Designing a nanobody against nucleoside-triphosphatase thep1

The target is nucleoside-triphosphatase thep1 from Panpulmonata: MAHKPIILITGIPGVGKTTVMSKIHQDLLKQSITCSGFITEEVRNNGRRIGFDVVTFSGQRGQLARVSDASSGAPGARQKDIKVGQYSVNLISFEQTALITLKSPPQESQSGRCVYLVDEIGKMELFSQSFIQAVRKLMSHPNVTLVATIPVPKGRPIPFVEELRGKENSCLFEVIYCCGPNN

The starting nanobody, numbered sequentially along its chain: QVQLQESGGGLVQAGGSLRLSCAASGNIDGIYAMGWYRQAPGKEREFVASITIFGRTDYADSVKGRFTISRDNAKNTVYLQMNSLKPEDTAVYYCAVRLPGYYSDEPEKKYWGQGTQVTVSS

Backbone model:
């Protein structure tokens, strides 16, 4: 029969996708439904964003990305393998923190209680093939409900994101921060 | 639609302490972070401290170790404990809330309170 739904939450950067995921997590806790996965938090220093961390729902924290700072004059500044905008991605840290939260549940999980919250399946995280494979494995499990944030399309489509959007059991929700009058 | 009410400012001698409060009301559902900025006469408004909905804090270098930001989510209120105050801390202190932006190349949207005066005498 049909797999559990894959719930995809999209919206422009900074629109509040992480806030929505945090609220979903709190509501699940109120219903005594534990979940696995991670969220992404910005990191700031002296008022300026310097990167992002991955934070698991058990409170473990790992670096996802930091600004490249060649102006620091660091001796032997290393060639970063992966850059997204001004940020250098730390795949090792991301994988060490995130992948353990994405292990598939036993087949005997009780109805619908295998909930995974993933913020975000986006450009930085998708440099990890291990992450992609972990997500695919979760999606193939009949008792897993996946709630994930994804970026809006900009320019060239991200193949794995389009794979997610194309799944028969996926439901797409767009977060819109309305600036309308009267509210 | 967000209303910010600061309190707790005043006059204090150098080395003293003050605690500022800022309560947010109105349409607060989109707030990601709350914090404080200050503006001394003849200077630009500068960052002091912020705290996110996840509890992560950030401080300006000039106040690190002396100021502590905290929040009460139930009351939508942020506090700034200011210790070891110096005359250089004299300024109008503005509460700010930070909302998400709509586009990656736009400035972050902030909403400001009316400010509270802090004066540190030598």
């Amino acid at each position: 029969m049909a797999h559990k739904p894959i719930i995809l939450i999209t919206g422009i950067p900074g629109v509040g996708k992480t806030t929505v995921m945090s609220k979903i997590h709190q509501d699940l806790l109120k219903q005594s439904i534990t979940c696995s996965g991670f969220i992404t938090e910005e990191v700031r220093n002296n008022g300026r964003r310097i990167g992002f961390d991955v934070v698991t729902f058990s409170g473990q924290r790992g670096q996802l990305a930091r600004v490249s700072d060649a102006s620091s004059g660091a001796p032997g500044a290393r060639q970063k393998d992966i850059k997204v905008g001004q940020y250098s991605v730390n795949l090792i840290s991301f994988e060490q923190t995130a992948l353990i939260t994405l292990k598939s549940p036993p087949q005997e999980s009780q109805s619908g209680r295998c909930v995974y919250l993933v913020d975000e399946i986006g450009k930085m995280e998708l440099f990890s093939q291990s992450f992609i494979q972990a997500v695919r494995k979760l999606m193939s499990h009949p008792n897993v409900t996946l709630v994930a944030t994804i970026p809006v399309p900009k320019g060239r489509p991200i193949p794995f994101v389009e794979e997610l959007r194309g799944k028969e059991n996926s439901c797409l929700f767009e977060v819109i921060y309305c600036c309308g009058p009267n509210n | 639609q967000v209303q910010l009410q600061e309190s707790g400012g005043g006059l204090v001698q150098a080395g003293g302490s003050l605690r500022l409060s800022c309560a947010a009301s109105g349409n607060i559902d989109g707030i990601y972070a709350m914090g404080w900025y200050r503006q001394a006469p003849g200077k630009e408004r500068e960052f002091v401290a912020s705290i996110t909905i996840f509890g992560r804090t950030d401080y300006a270098d000039s106040v690190k170790g002396r100021f502590t930001i905290s929040r009460d989510n139930a009351k939508n209120t942020v506090y700034l404990q200011m210790n070891s105050l110096k005359p250089e801390d004299t300024a109008v202190y503005y509460c700010a809330v930070r909302l998400p932006g709509y586009y990656s190349d736009e400035p972050e949207k902030k909403y400001w309170g009316q400010g509270t005066q802090v004066t540190v005498s030598s």

All structures and binding effects here are predicted by computation, and none is measured.

Do Leu99Ser and Gly101Tyr, in the nanobody's CDR3, weaken its interaction with the target? Yes, the predicted interaction weakens. In the starting design, the first incumbent, Leu99 rests against target Tyr177 and Gly101 grazes target Pro13 and Gly14. The variant cannot be placed reliably, so lost hydrophobic contact and crowding by tyrosine are only possible causes.

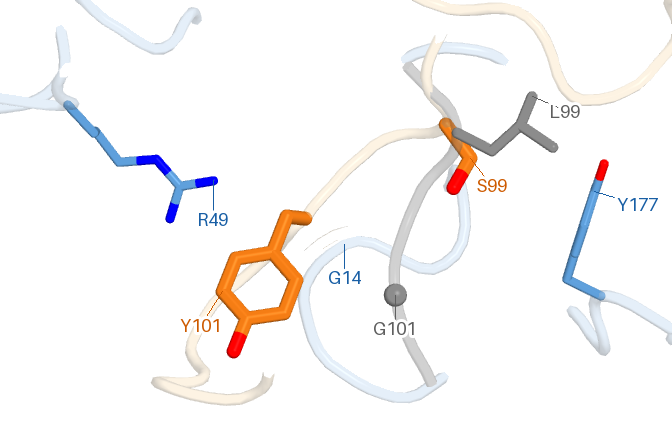
Leu99Ser and Gly101Tyr laid onto the earlier pose near target Gly14, Arg49 and Tyr177, with old side chains gray, new ones orange and target residues blue. The close-ups each come from a single predicted structure, whose polar contacts are dashed; the text counts only contacts that most of the models share.

What is the net effect of Arg98Asn with Leu99Arg in CDR3? A large predicted loss in binding. Arg98 forms a salt bridge with target Glu42 that neutral asparagine cannot make, and a charged side chain replaces the leucine beside target Tyr177. Either could matter, but the variant's position is uncertain.

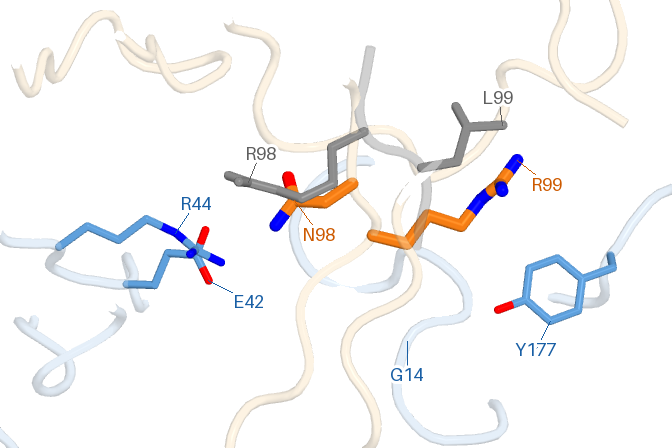
Arg98Asn and Leu99Arg near target Glu42, Arg44 and Tyr177.

True or false: Asn27Gly in CDR1 with Tyr102Phe in CDR3 strengthens binding? False; predicted binding gets weaker. Neither original residue touches the target steadily and the variant has no dependable pose, so contacts leave this unexplained.

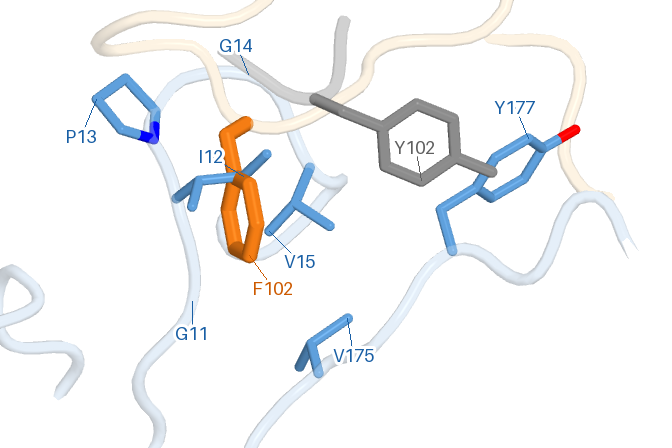
Tyr102Phe laid onto the earlier pose near target Pro13, Gly14 and Tyr177.

Does Leu99Pro weaken the interaction? No, the modelled interaction tightens, and this variant becomes the incumbent. Position 99 trades target Tyr177 for Gly14. Further along CDR3, Pro100 meets target Gly16, Tyr103 meets target Val84, and the Gly101 backbone hydrogen-bonds to target Glu42, although Arg56 in CDR2 loses its bond to that residue's backbone. Proline's rigid ring may hold the loop in a better-fitting shape.

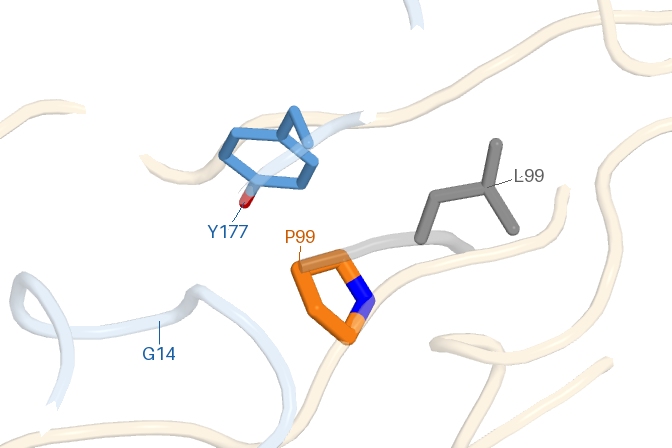
Leu99Pro near target Gly14 and Tyr177.

What is the net effect of Asp29Val with Tyr32Asn in CDR1? A predicted loss in binding. Asp29's salt bridge to target Lys23 disappears, as does Tyr32's packing against target Glu42, and the replacements only skim the target. Ile53 also leaves target Thr19. A new hydrogen bond from Thr52 to target Glu41 apparently cannot compensate.

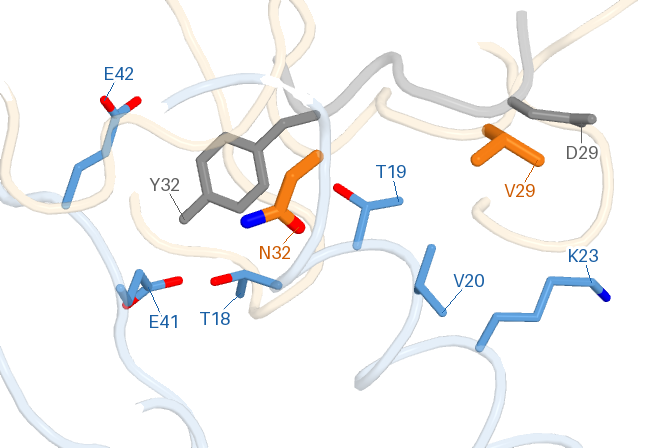
Asp29Val and Tyr32Asn near target Thr19, Lys23 and Glu42.

True or false: Ile53Asn in CDR2 strengthens binding? False; computed binding weakens. Isoleucine sits against Thr19 in a target helix, which asparagine hardly reaches. Although Tyr32 gains a hydrogen bond to target Glu41, this spot seems to prefer nonpolar packing.

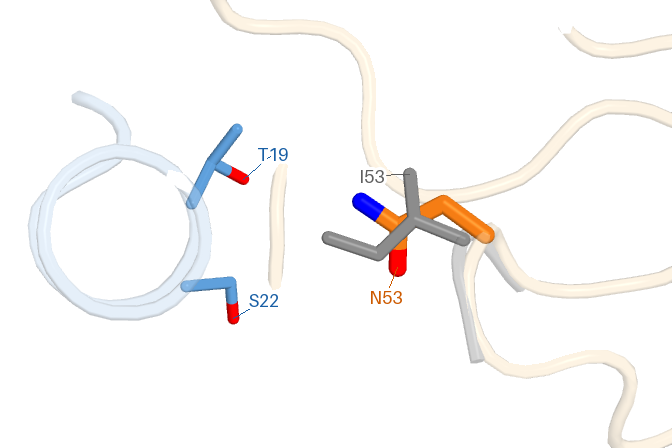
Ile53Asn near target Thr19 and Ser22.

Does Asn27Phe weaken the interaction? Yes, it is predicted to. Asparagine only brushes target Cys178 and Cys179, while phenylalanine lies against target Cys178 and Pro181. The added contact does not explain the loss, and shows that touching more need not help.

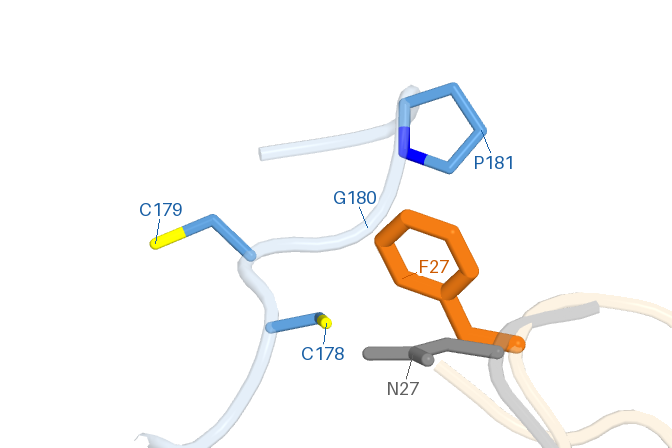
Asn27Phe near target Cys178, Cys179 and Pro181.

What is the net effect of Asn27Leu with Arg56Gln? A large predicted loss. Asn27 has little contact to lose, whereas Arg56 makes salt bridges with target Glu41 and Asp53 that glutamine cannot. With no trustworthy pose for the variant, neither change can be singled out.

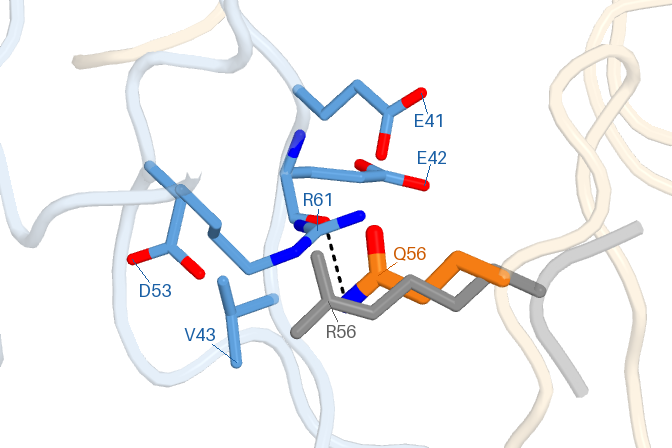
Arg56Gln near target Glu41, Val43 and Asp53.

True or false: Phe54Gly with Tyr59Asn in CDR2 strengthens binding? False; predicted binding gets weaker. Phe54's ring lies among target Thr18, Ser22, Ile39 and Glu41, and glycine keeps no steady contact. Ile53 and Tyr103 lose packing too. Position 59 grazes target Asn46 either way, making the missing ring the likelier cause.

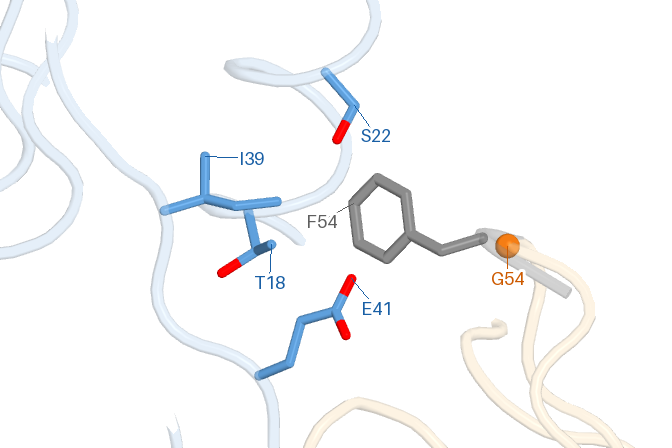
Phe54Gly near target Thr18, Ser22, Ile39 and Glu41.

Do Gly30Trp in CDR1 and Pro100Asp in CDR3 weaken the interaction? No, the predicted interaction tightens greatly, and both changes pass into the new incumbent. Trp30 only brushes target Val15 and Thr19, while Asp100 keeps proline's contact with target Thr18 but not Gly16. Asp29 now packs against target Lys23 and Tyr102 against target Glu120, though Gly101 loses its backbone hydrogen bond. The benefit may come from repositioned loops, and cannot be assigned to either change alone.

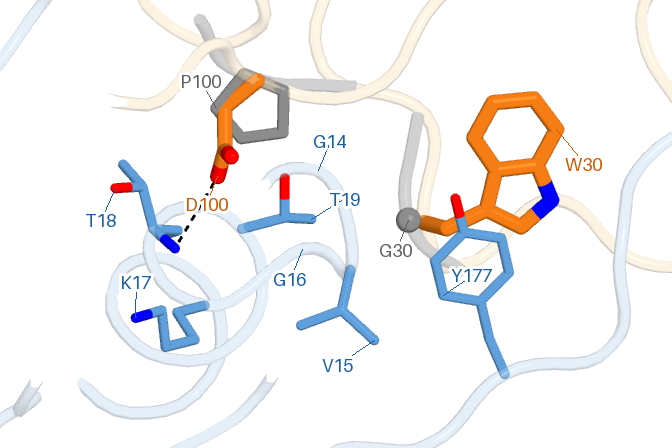
Gly30Trp and Pro100Asp near target Val15, Gly16, Thr18 and Thr19.

What is the net effect of Lys110Tyr in CDR3? A large computed loss. Lysine has no steady target contact, and tyrosine merely grazes target Arg44. Yet Tyr102 leaves target Glu120 and Tyr103 leaves target Met124, suggesting that Lys110 helps maintain the loop's shape.

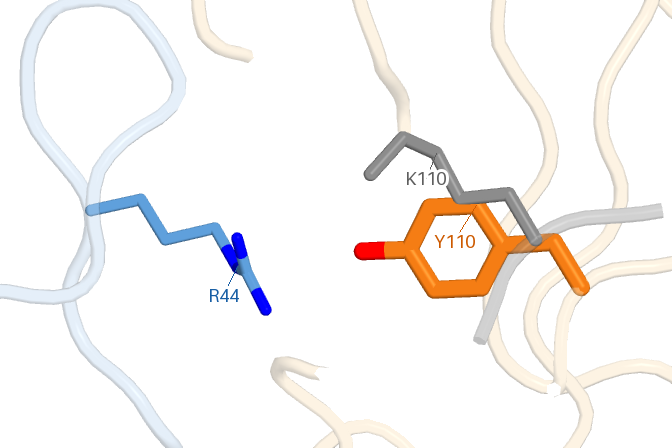
Lys110Tyr near target Arg44.

True or false: Arg56Ser strengthens binding? False; predicted binding is essentially unchanged, and the incumbent keeps Arg56. Serine replaces the salt bridges to target Glu41 and Asp53 with a hydrogen bond to Glu41. Arginine also sits near target Arg61 and Arg66, so relief from repulsion may offset the lost attraction. The earlier loss with glutamine therefore cannot simply be blamed on removing the charge.

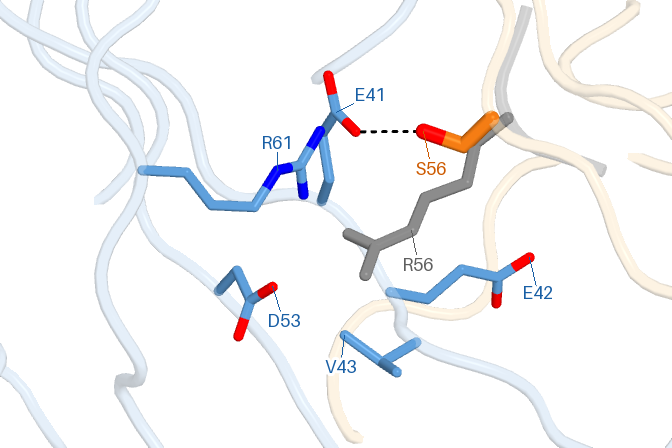
Arg56Ser near target Glu41, Asp53 and Arg61.

Do Asp29Ser and Trp30Gly weaken the interaction? Yes, the modelled interaction weakens sharply. Ser29 hydrogen-bonds to target Val15 and Lys23 but cannot keep the salt bridge, and Gly30, like tryptophan, makes only glancing contact. Pro99 leaves target Gly14 as Asp100 moves onto it. The lost charge, the lost bulk or both may be responsible.

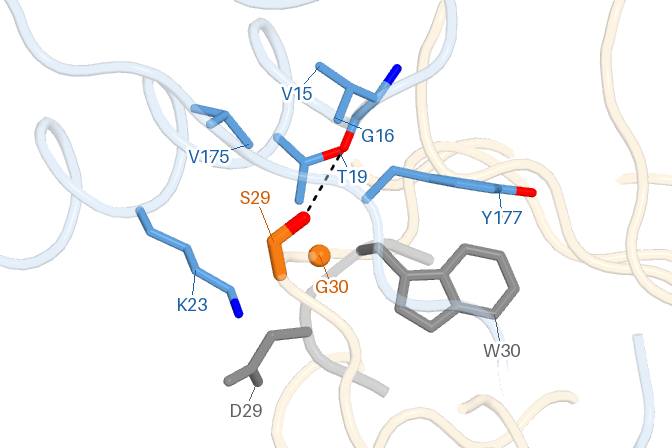
Asp29Ser and Trp30Gly near target Val15, Thr19 and Lys23.

What is the net effect of Trp30Gly with Gly101Thr? A large predicted loss. Both positions touch the target lightly before and after, while Tyr32 gains a hydrogen bond to the backbone of target Glu42, so contacts explain little. Removing Trp30 again accompanies a steep fall, hinting that it matters, but threonine could also strain CDR3.

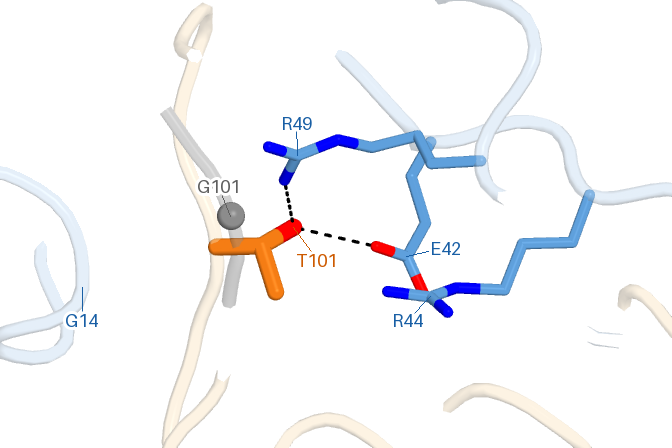
Gly101Thr near target Gly14, Glu42 and Arg49.

True or false: Asp58Glu in CDR2 with Asp105Glu in CDR3 strengthens binding? False; predicted binding gets much weaker. Asp58 hydrogen-bonds to the backbone of target Asn46 and Gly47, whereas the longer glutamate bonds to that of Asn45 and Asn46, and Arg56 slips off target Val43. Position 105 loses its faint contact with target Gly85 and Gln86. Both charges are preserved, so length probably matters at one site or both.

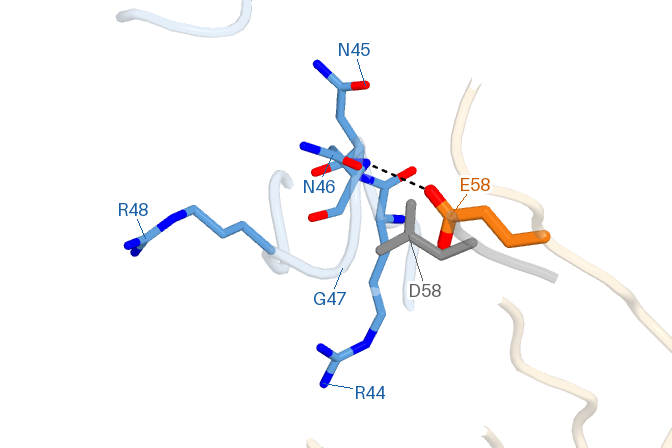
Asp58Glu near target Asn45, Asn46 and Gly47.

Does Asp105Leu weaken the interaction? Yes, severely, in the prediction. Aspartate only skims target Gly85 and Gln86, and the variant has no reliable pose, so contacts offer no explanation. Together with the glutamate trial, this suggests that CDR3 may need a short, polar residue here.

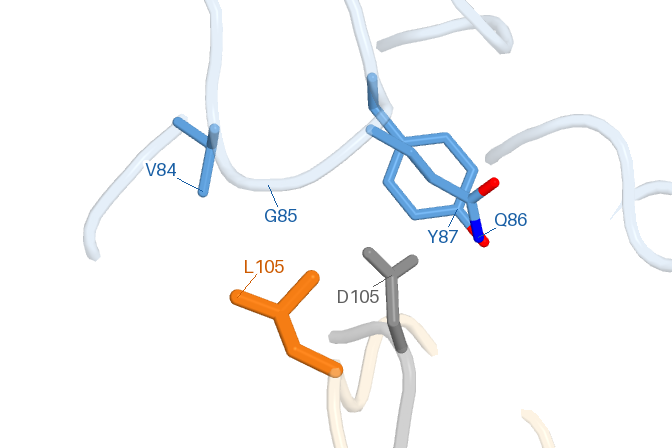
Asp105Leu near target Gly85 and Gln86.

What is the net effect of Asp29Gly with Tyr102Asn? A large predicted loss. Gly29 gives up the salt bridge to target Lys23, and Asn102 exchanges aromatic packing against target Glu120 for a backbone hydrogen bond to target Arg49. Pro99 again leaves target Gly14. New contacts from Trp30 and Asp100 apparently fall short of replacing these.

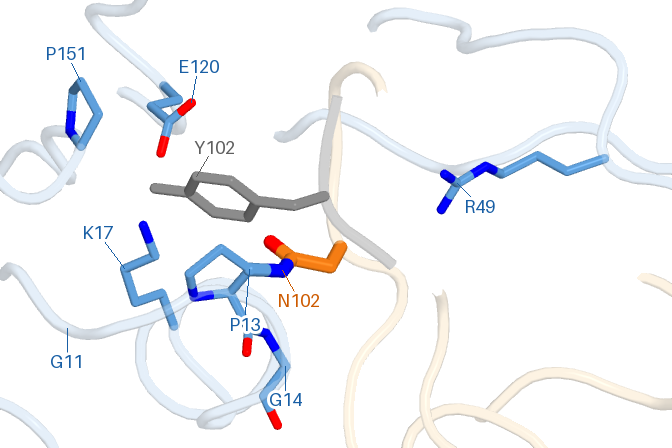
Tyr102Asn near target Arg49 and Glu120.

The best design overall carries Gly30Trp, Leu99Pro and Pro100Asp. It has a confidently modelled interface and is predicted to bind far better than the start: QVQLQESGGGLVQAGGSLRLSCAASGNIDWIYAMGWYRQAPGKEREFVASITIFGRTDYADSVKGRFTISRDNAKNTVYLQMNSLKPEDTAVYYCAVRPDGYYSDEPEKKYWGQGTQVTVSS

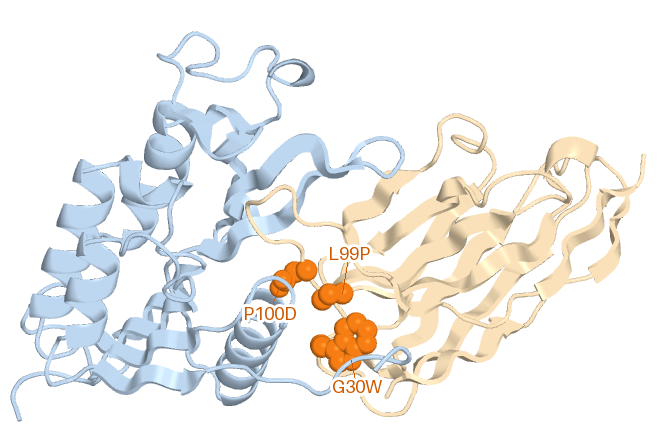
The final complex, with the target pale blue, the nanobody pale orange and side chains that differ from the start as orange spheres.

What does this target want from a binder? In CDR1 and CDR2, the predictions favor an acid at 29 facing target Lys23, nonpolar Ile53 against target Thr19, aromatics at 32 and 54, and a short acid at 58 for the backbone of target Asn46 and Gly47. In CDR3, they favor Arg98 opposite target Glu42, proline at 99 beside target Gly14, and tyrosines at 102 and 103 against target Glu120 and Met124. Trp30 and Asp100 are favored as a pair. Of these preferences, only those at 53 and 99 rest on single changes.

The predictions allow arginine or serine at 56, between the target's opposing charges. They argue against phenylalanine at 27, leucine at 105 and tyrosine at 110, and against assuming that a residue with little target contact is free to change.